Designing a minibinder against a bacterial sigma factor

The target is an RNA polymerase sigma factor from an Anaerolineales bacterium, possibly a single domain of it: MHSQVFQRAENGDSQAQAELFRQHYPVTYRLAYSLLHHHEDAEEVAQDALAYALTNLAQYNPLRGAFTTWLYTITVSRCRNKRRRRQLAEVPLFGWLMGETKAPGAPDNPQEALLEQAETRAALHAAIRQLPQKQQEAIILRYFHELNYAEIGAIVGCSAQTAQSRVWLGQKRLSGLLSASDLMWVANSKEAR

The starting design is a 63-residue minibinder with three helices: MEEDEKYFRKKFERLKKKYEKTGSEDDKDKLIALIILFFYFFGPDEYKELSKEMADFLIKLLR

Predicted starting complex, target first:
């Protein structure tokens, strides 16, 4: 079944190409967003990665892995390039979510609940950002995309054993960072008594 | 999306059941990692019931 649509798309059938684009865009966007955490960049990367994959289907080798694995390889590479260009531009993106949670004129309980959740998300986001980028990638691929270590290695360019180490180290660091650093805000934001 | 909610709920329940069976630190770390990554990407208004369950469980795990 999958080979029929791929064969039509490789032969230039624009309807088959559009079908593959529509079918794979949500997962490609989700991967890009998981790595970039920026909506507009994730849309650009997802569109570019899919357009590249569909115009270069002859390069896809099903003996080496699934189409989605090959697509993810392209997507991760473009995410790394987009991240590098963002660093050169150096624009603060998360000031509201990652900075001060005090807002003048906060009115009522819904805003208090939102501030508590924003502080929790900010702490969780900071914990992920403290991981080396390669560990972030490995954990995201492992847990959000349910890839095995060999698939992760193929996508990010390392051995399955290295991918497993990155995931294990990332898990340990995340658990330690939250357990140590965020007890005060959790205790203050919840009625645990 | 609705597909994201089903995807994360399935993983959350599977990892939670595994941790409840084993009690191991590795399974605890896996569950914490999943919950952290869920909140890395989503706000509480998108998947309110799942968000509440995950937040409550994370607080329990950190205690």
């Amino acid at each position: 079944m999958h080979s029929q649509v791929f064969q039509r798309a490789e032969n230039g059938d624009s309807q088959a190409q559009a079908e593959l684009f529509r079918q794979h865009y949500p997962v490609t966007y989700r991967l890009a967003y998981s790595l970039l955490h920026h909506h507009e960049d994730a849309e650009e990367v997802a569109q570019d990665a899919l357009a590249y994959a569909l115009t270069n289907l002859a390069q896809y080798n099903p003996l080496r892995g699934a189409f989605t694995t090959w697509l993810y390889t392209i997507t991760v590479s473009r995410c790394r390039n987009k991240r590098r260009r963002r660093q050169l531009a150096e624009v603060p993106l998360f000031g509201w979510l990652m900075g001060e949670t005090k807002a003048p004129g906060a009115p009522d309980n819904p805003q208090e609940a939102l501030l508590e959740q924003a502080e929790t998300r900010a702490a969780l986001h900071a914990a992920i950002r403290q991981l080396p980028q390669k560990q972030q990638e490995a954990i995201i691929l492992r847990y959000f995309h349910e890839l095995n270590y060999a698939e992760i290695g193929a996508i990010v360019g390392c051995s399955a054993q290295t991918a497993q180490s990155r995931v294990w180290l990332g898990q340990k660091r995340l658990s330690g960072l939250l357990s140590a650093s965020d007890l005060m805000w959790v205790a203050n934001s919840k009625e645990a008594r | 999306m609705e597909e994201d909610e089903k995807y994360f709920r399935k993983k959350f329940e599977r990892l939670k059941k595994k941790y409840e069976k084993t009690g191991s630190e590795d399974d605890k770390d896996k569950l914490i990692a999943l919950i952290i990554l869920f909140f890395y990407f989503f706000g509480p208004d998108e998947y309110k019931e799942l968000s509440k369950e995950m937040a409550d469980f994370l607080i329990k795990l950190l205690r």

The site is mostly helical. It includes target residues R30, S34 and H37, a stretch from R121 to R129, the aromatic pair Y143 and F144, and a helix carrying Q171, L174, S175 and L178. All structures here are predicted, and every effect on binding is a computed judgment of the modelled interface, not a measurement. Each trial alters the working design, the best so far, and is compared with it.

Q: Trial 1 makes F39Y, where the binder's phenylalanine only grazes target L124. What does a hydroxyl add?

A: The score is about level, so F39 stays. The tyrosine rests against target R121 and L124, but the pose shifts and binder R14 loses its salt bridge to target E146. Gains and losses may cancel.

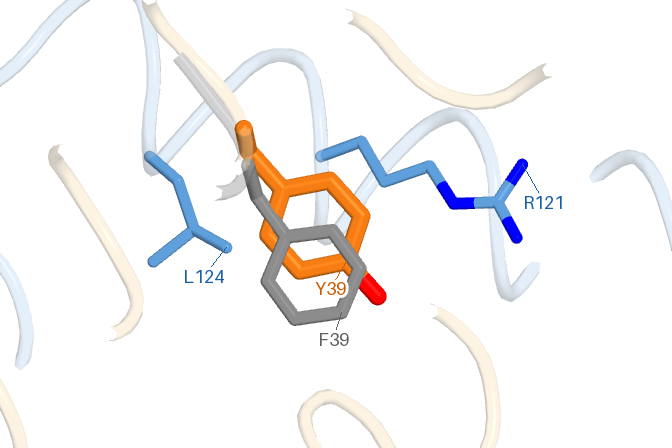
F39Y beside target R121 and L124, with the old side chain gray, the new one orange and target residues blue. Each close-up shows one of several predicted models, with close polar atoms joined by dashes; a bond that most other predictions lack is treated as absent in the text.

Q: Trial 2 makes L37Y+F41L. Binder L37 lies against target I139 and Y143, and F41 against target Y33, S34, H37 and F144. How does the pair fare?

A: The calculation disfavors it, and no reliable pose emerges. Tyrosine may be too bulky for the leucine's place, but neither substitution can be blamed separately.

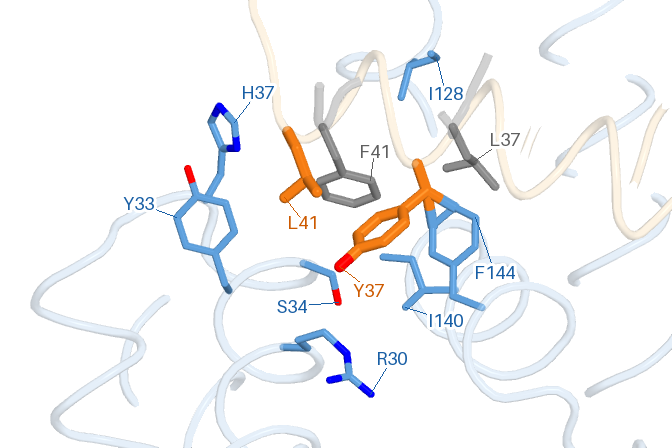
L37Y+F41L with nearby target residues including Y33, S34, H37, I140 and F144.

Q: In trial 3, Y40Q replaces a binder ring that sits against target H37, H125 and I128. What follows?

A: The variant is expected to be a weaker binder, and its placement is uncertain. Glutamine probably cannot supply the broad, flat surface that suits two histidines and an isoleucine.

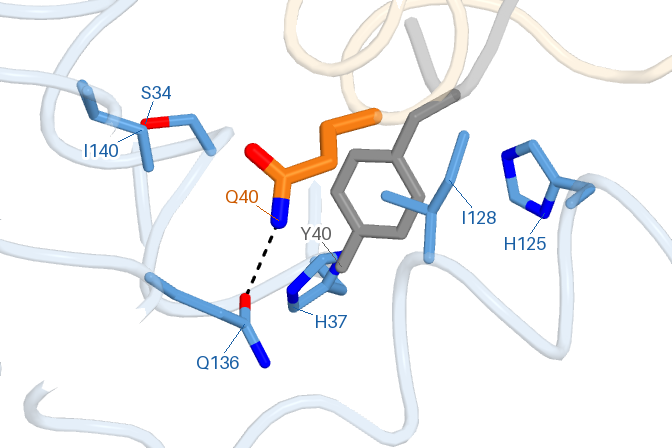
Y40Q among target residues including H37, H125 and I128.

Q: Trial 4 makes L15V at a binder leucine touching target Y143. Does the size matter?

A: Valine is inferior by the score, with no dependable pose. It is shorter and less suited to a helix, so it may miss Y143 or unsettle the binder's fold.

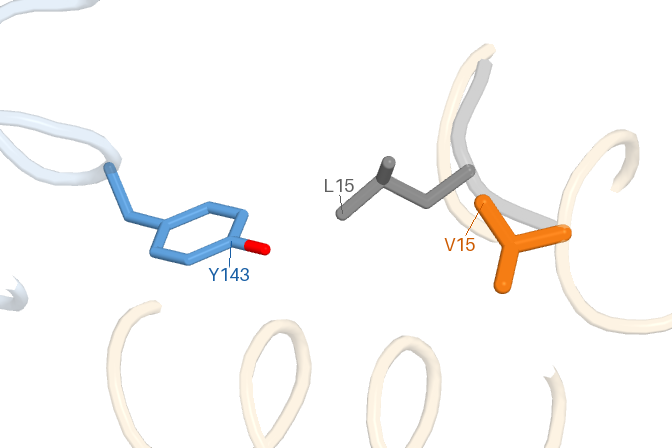
L15V next to target Y143.

Q: Binder A33 makes only glancing contact with target Y143, Q171 and L174. What does A33L do in trial 5?

A: Predicted binding weakens, and the complex cannot be modelled with confidence. Light contact need not mean spare room, and leucine may hold the helix away from the target.

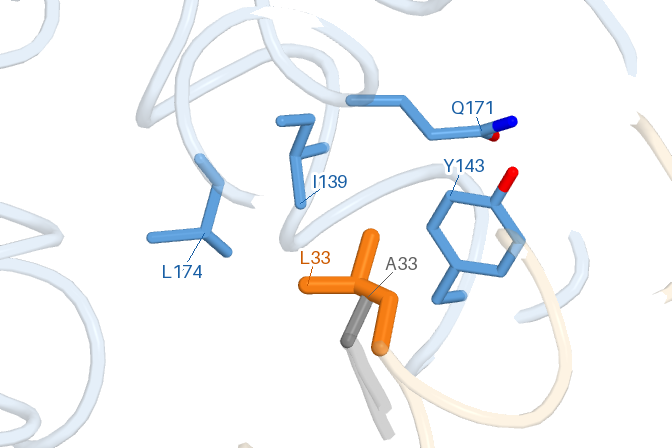
A33L facing target I139, Y143, Q171 and L174.

Q: Trial 6 makes G43Q at a binder loop glycine that brushes target R121. What changes?

A: The calculation is essentially indifferent, and G43 stays. Glutamine also just skims R121, which suggests that this position contributes little directly.

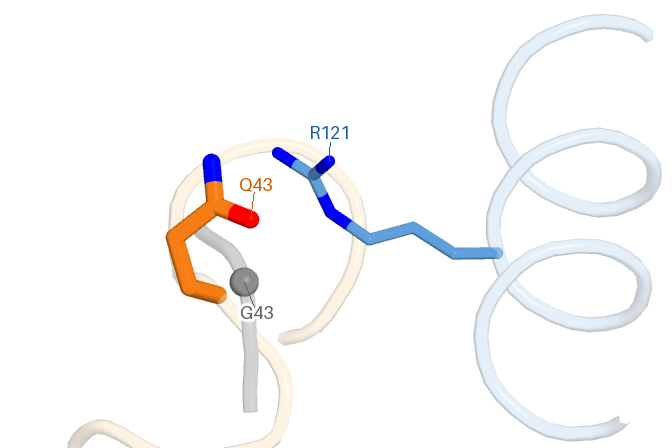
G43Q near target R121.

Q: Trial 7 makes F41M, removing the binder ring that meets target Y33, S34, H37 and F144. What is the result?

A: Methionine is superior by the score and enters the working design. Of those neighbors it keeps only F144, while binder Y40 gains a hydrogen bond to target R129 and binder Y7 one to the backbone of target Y143. A flexible hydrophobic chain may let the surrounding residues settle more comfortably.

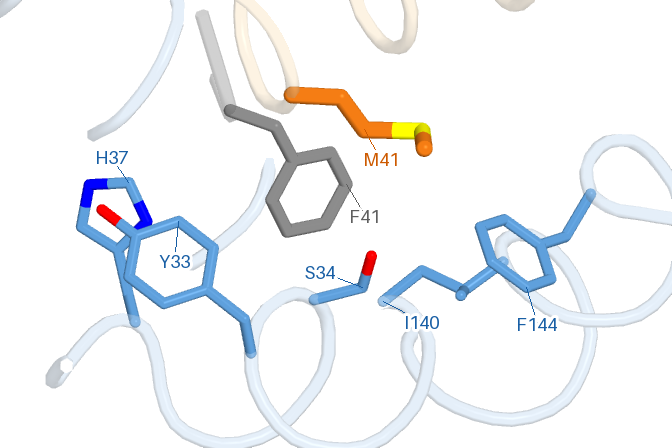
F41M with target Y33, S34, H37, I140 and F144.

Q: Trial 8 makes L34F+F39Y. Binder L34 contacts target Y143, and F39 now rests on target R121 and L124, with a backbone hydrogen bond to target H125. How do larger side chains do?

A: This pair is expected to bind more weakly, and its pose is unresolved. F39Y was neutral earlier, so crowding by F34 is a plausible cause, although the working design has since changed.

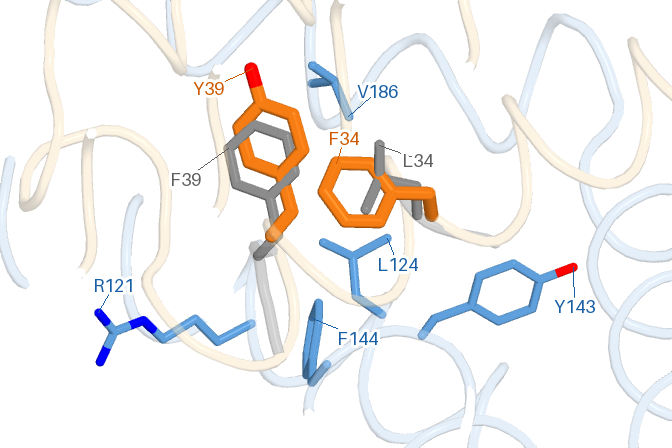
L34F+F39Y with target residues including R121, L124, Y143 and F144.

Q: Trial 9 makes L58Q in the binder's third helix, where the leucine touches target L183. What does a polar group do here?

A: It is disfavored by the calculation. Glutamine reaches target L178 and M184, but the pose moves and, despite some new contacts elsewhere, binder F39 leaves target R121 and L124. An amide likely suits this oily patch poorly.

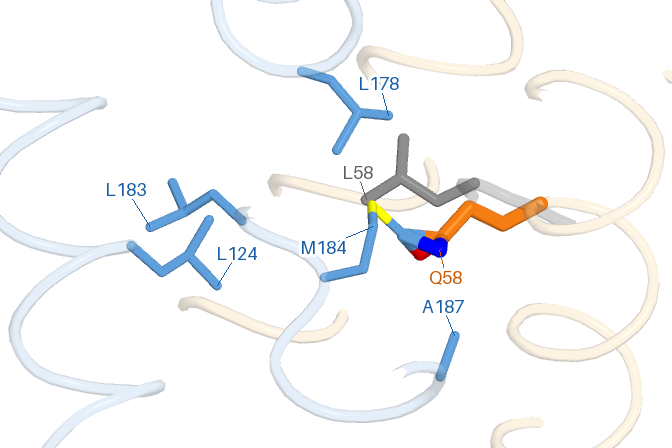
L58Q among target residues including L178, L183 and M184.

Q: Trial 10 makes Y40R. The binder's tyrosine now contacts target S34, H37, H125, I128 and R129, with hydrogen bonds that include R129 and the S34 backbone. How does arginine compare?

A: The score rates it inferior, and no convincing pose is found. Like glutamine, it gives up the aromatic ring, the likely shared problem. Its charge may also be repelled by R129.

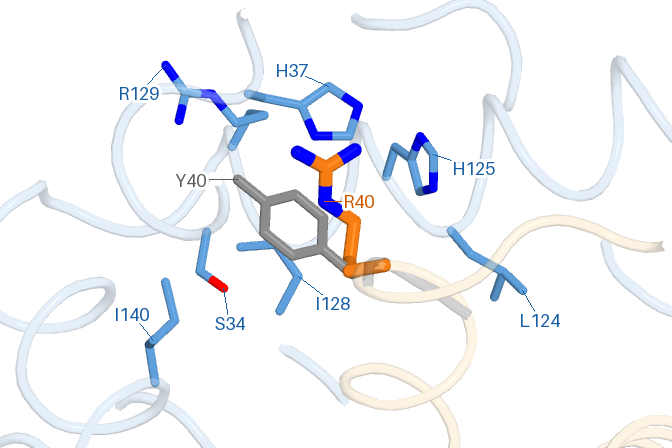
Y40R, laid onto the earlier design's pose, with target residues including H37, H125, I128 and R129.

Q: Binder Y7 lies against target Y143, F144 and E146 and hydrogen-bonds to the Y143 backbone. What comes of Y7R in trial 11?

A: It is expected to be a much stronger binder and becomes the working design. The contacts do not explain so large a gain, since arginine sits near the like charge of target R30. Binder L37 picks up target F144, while binder Y40 loses its bond to target R129.

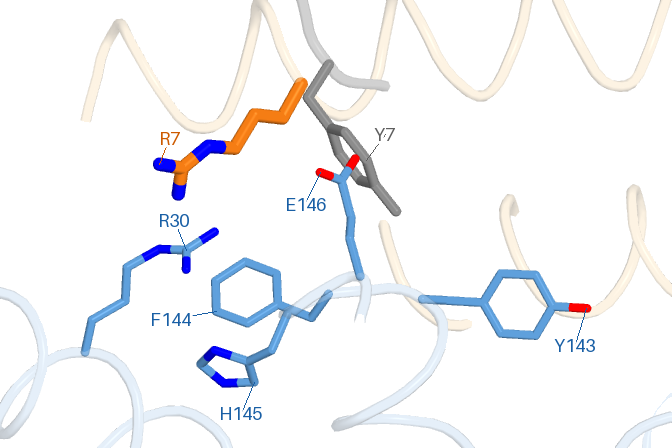
Y7R with target R30, Y143, F144, H145 and E146.

Q: Trial 12 makes D29N+I36V. Binder D29 touches target Q171 and hydrogen-bonds to target S175, while I36 sits against target I128, L174 and L178. What is the effect?

A: The calculation favors the pair, and both are carried forward. Asparagine keeps the aspartate's contacts without its charge, and valine exchanges target L178 for L124. Binder D26 gains a hydrogen bond to target W168, and binder A33 meets target Q171. The helix may seat better, but the credit cannot be divided.

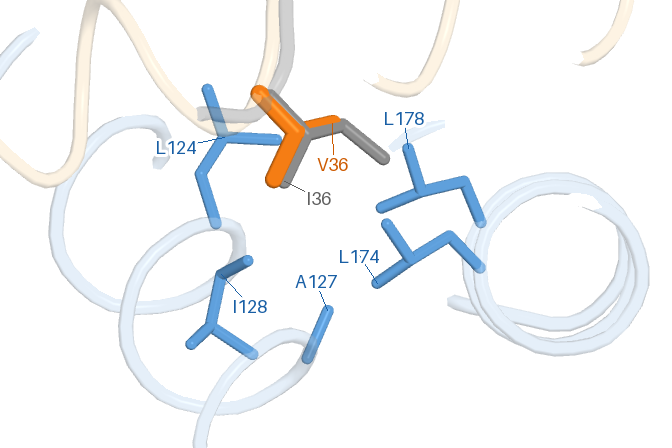
I36V with target L124, A127, I128, L174 and L178.

Q: Trial 13 makes F8N, where the binder's ring rests on target F144. How does it fare?

A: Asparagine is inferior by the score. It makes no lasting contact with the target, and binder D4 loses its salt bridge to target R30. The paired rings probably help hold the first helix in place.

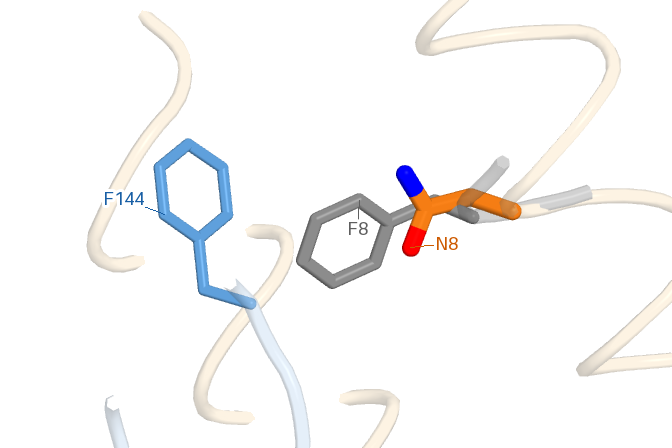
F8N beside target F144.

Q: Trial 14 makes A33F+L62I. Binder A33 touches target Q171, and L62 touches target L178. What happens?

A: The calculation strongly disfavors the pair and yields no trustworthy pose. Together with A33L, this suggests that position 33 has little room, though L62I may contribute.

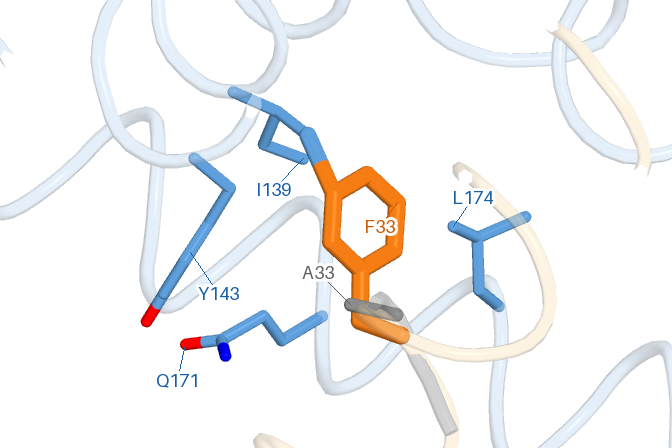
A33F facing target I139, Y143, Q171 and L174.

Q: Trial 15 makes K30E at a binder lysine that hardly reaches target Y143 and Q171. What does reversing the charge do?

A: Glutamate is superior by the score and joins the working design. It settles against both residues and hydrogen-bonds to Y143, while binder N29 fits more closely against target S175. A carboxylate is a good acceptor for a tyrosine hydroxyl, which may explain the gain.

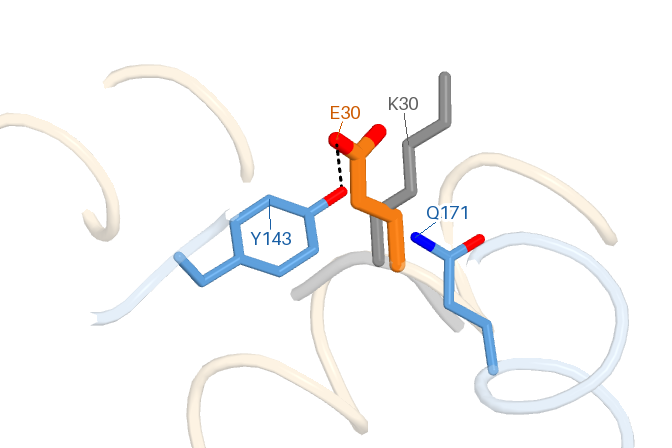
K30E with target Y143 and Q171.

The best design overall carries Y7R+D29N+K30E+I36V+F41M: MEEDEKRFRKKFERLKKKYEKTGSEDDKNELIALIVLFFYMFGPDEYKELSKEMADFLIKLLR

It is far superior to the start by the score, and its interface is confidently predicted. In this model, binder R7 and K11 both form salt bridges with target E146, although R7 remains near target R30.

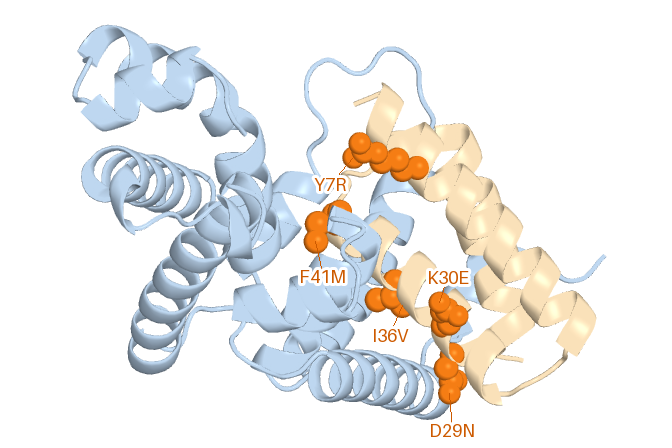
The final complex, with the target pale blue, the binder pale orange and side chains that differ from the start as orange spheres.

Q: What does this target want from a binder?

A: The predictions favor a largely hydrophobic second helix with polar contacts at its edge. Binder position 40 does best with its aromatic ring against target H37, H125 and I128. Around target Y143 and F144, the favored binder residues are phenylalanine at 8, flexible methionine at 41 and leucine at 15, with leucines also retained at 34 and 37. Among the polar positions, the calculation prefers glutamate at 30, facing target Y143, and arginine at 7, near target E146. Asparagine at 29 and valine at 36 are supported only as a pair.

The predictions argue against enlarging binder A33, shortening L15, or putting polar side chains in place of F8, Y40 or L58. Aromatic rings at binder positions 34 and 37 are also suspect, though each was tried only alongside another substitution.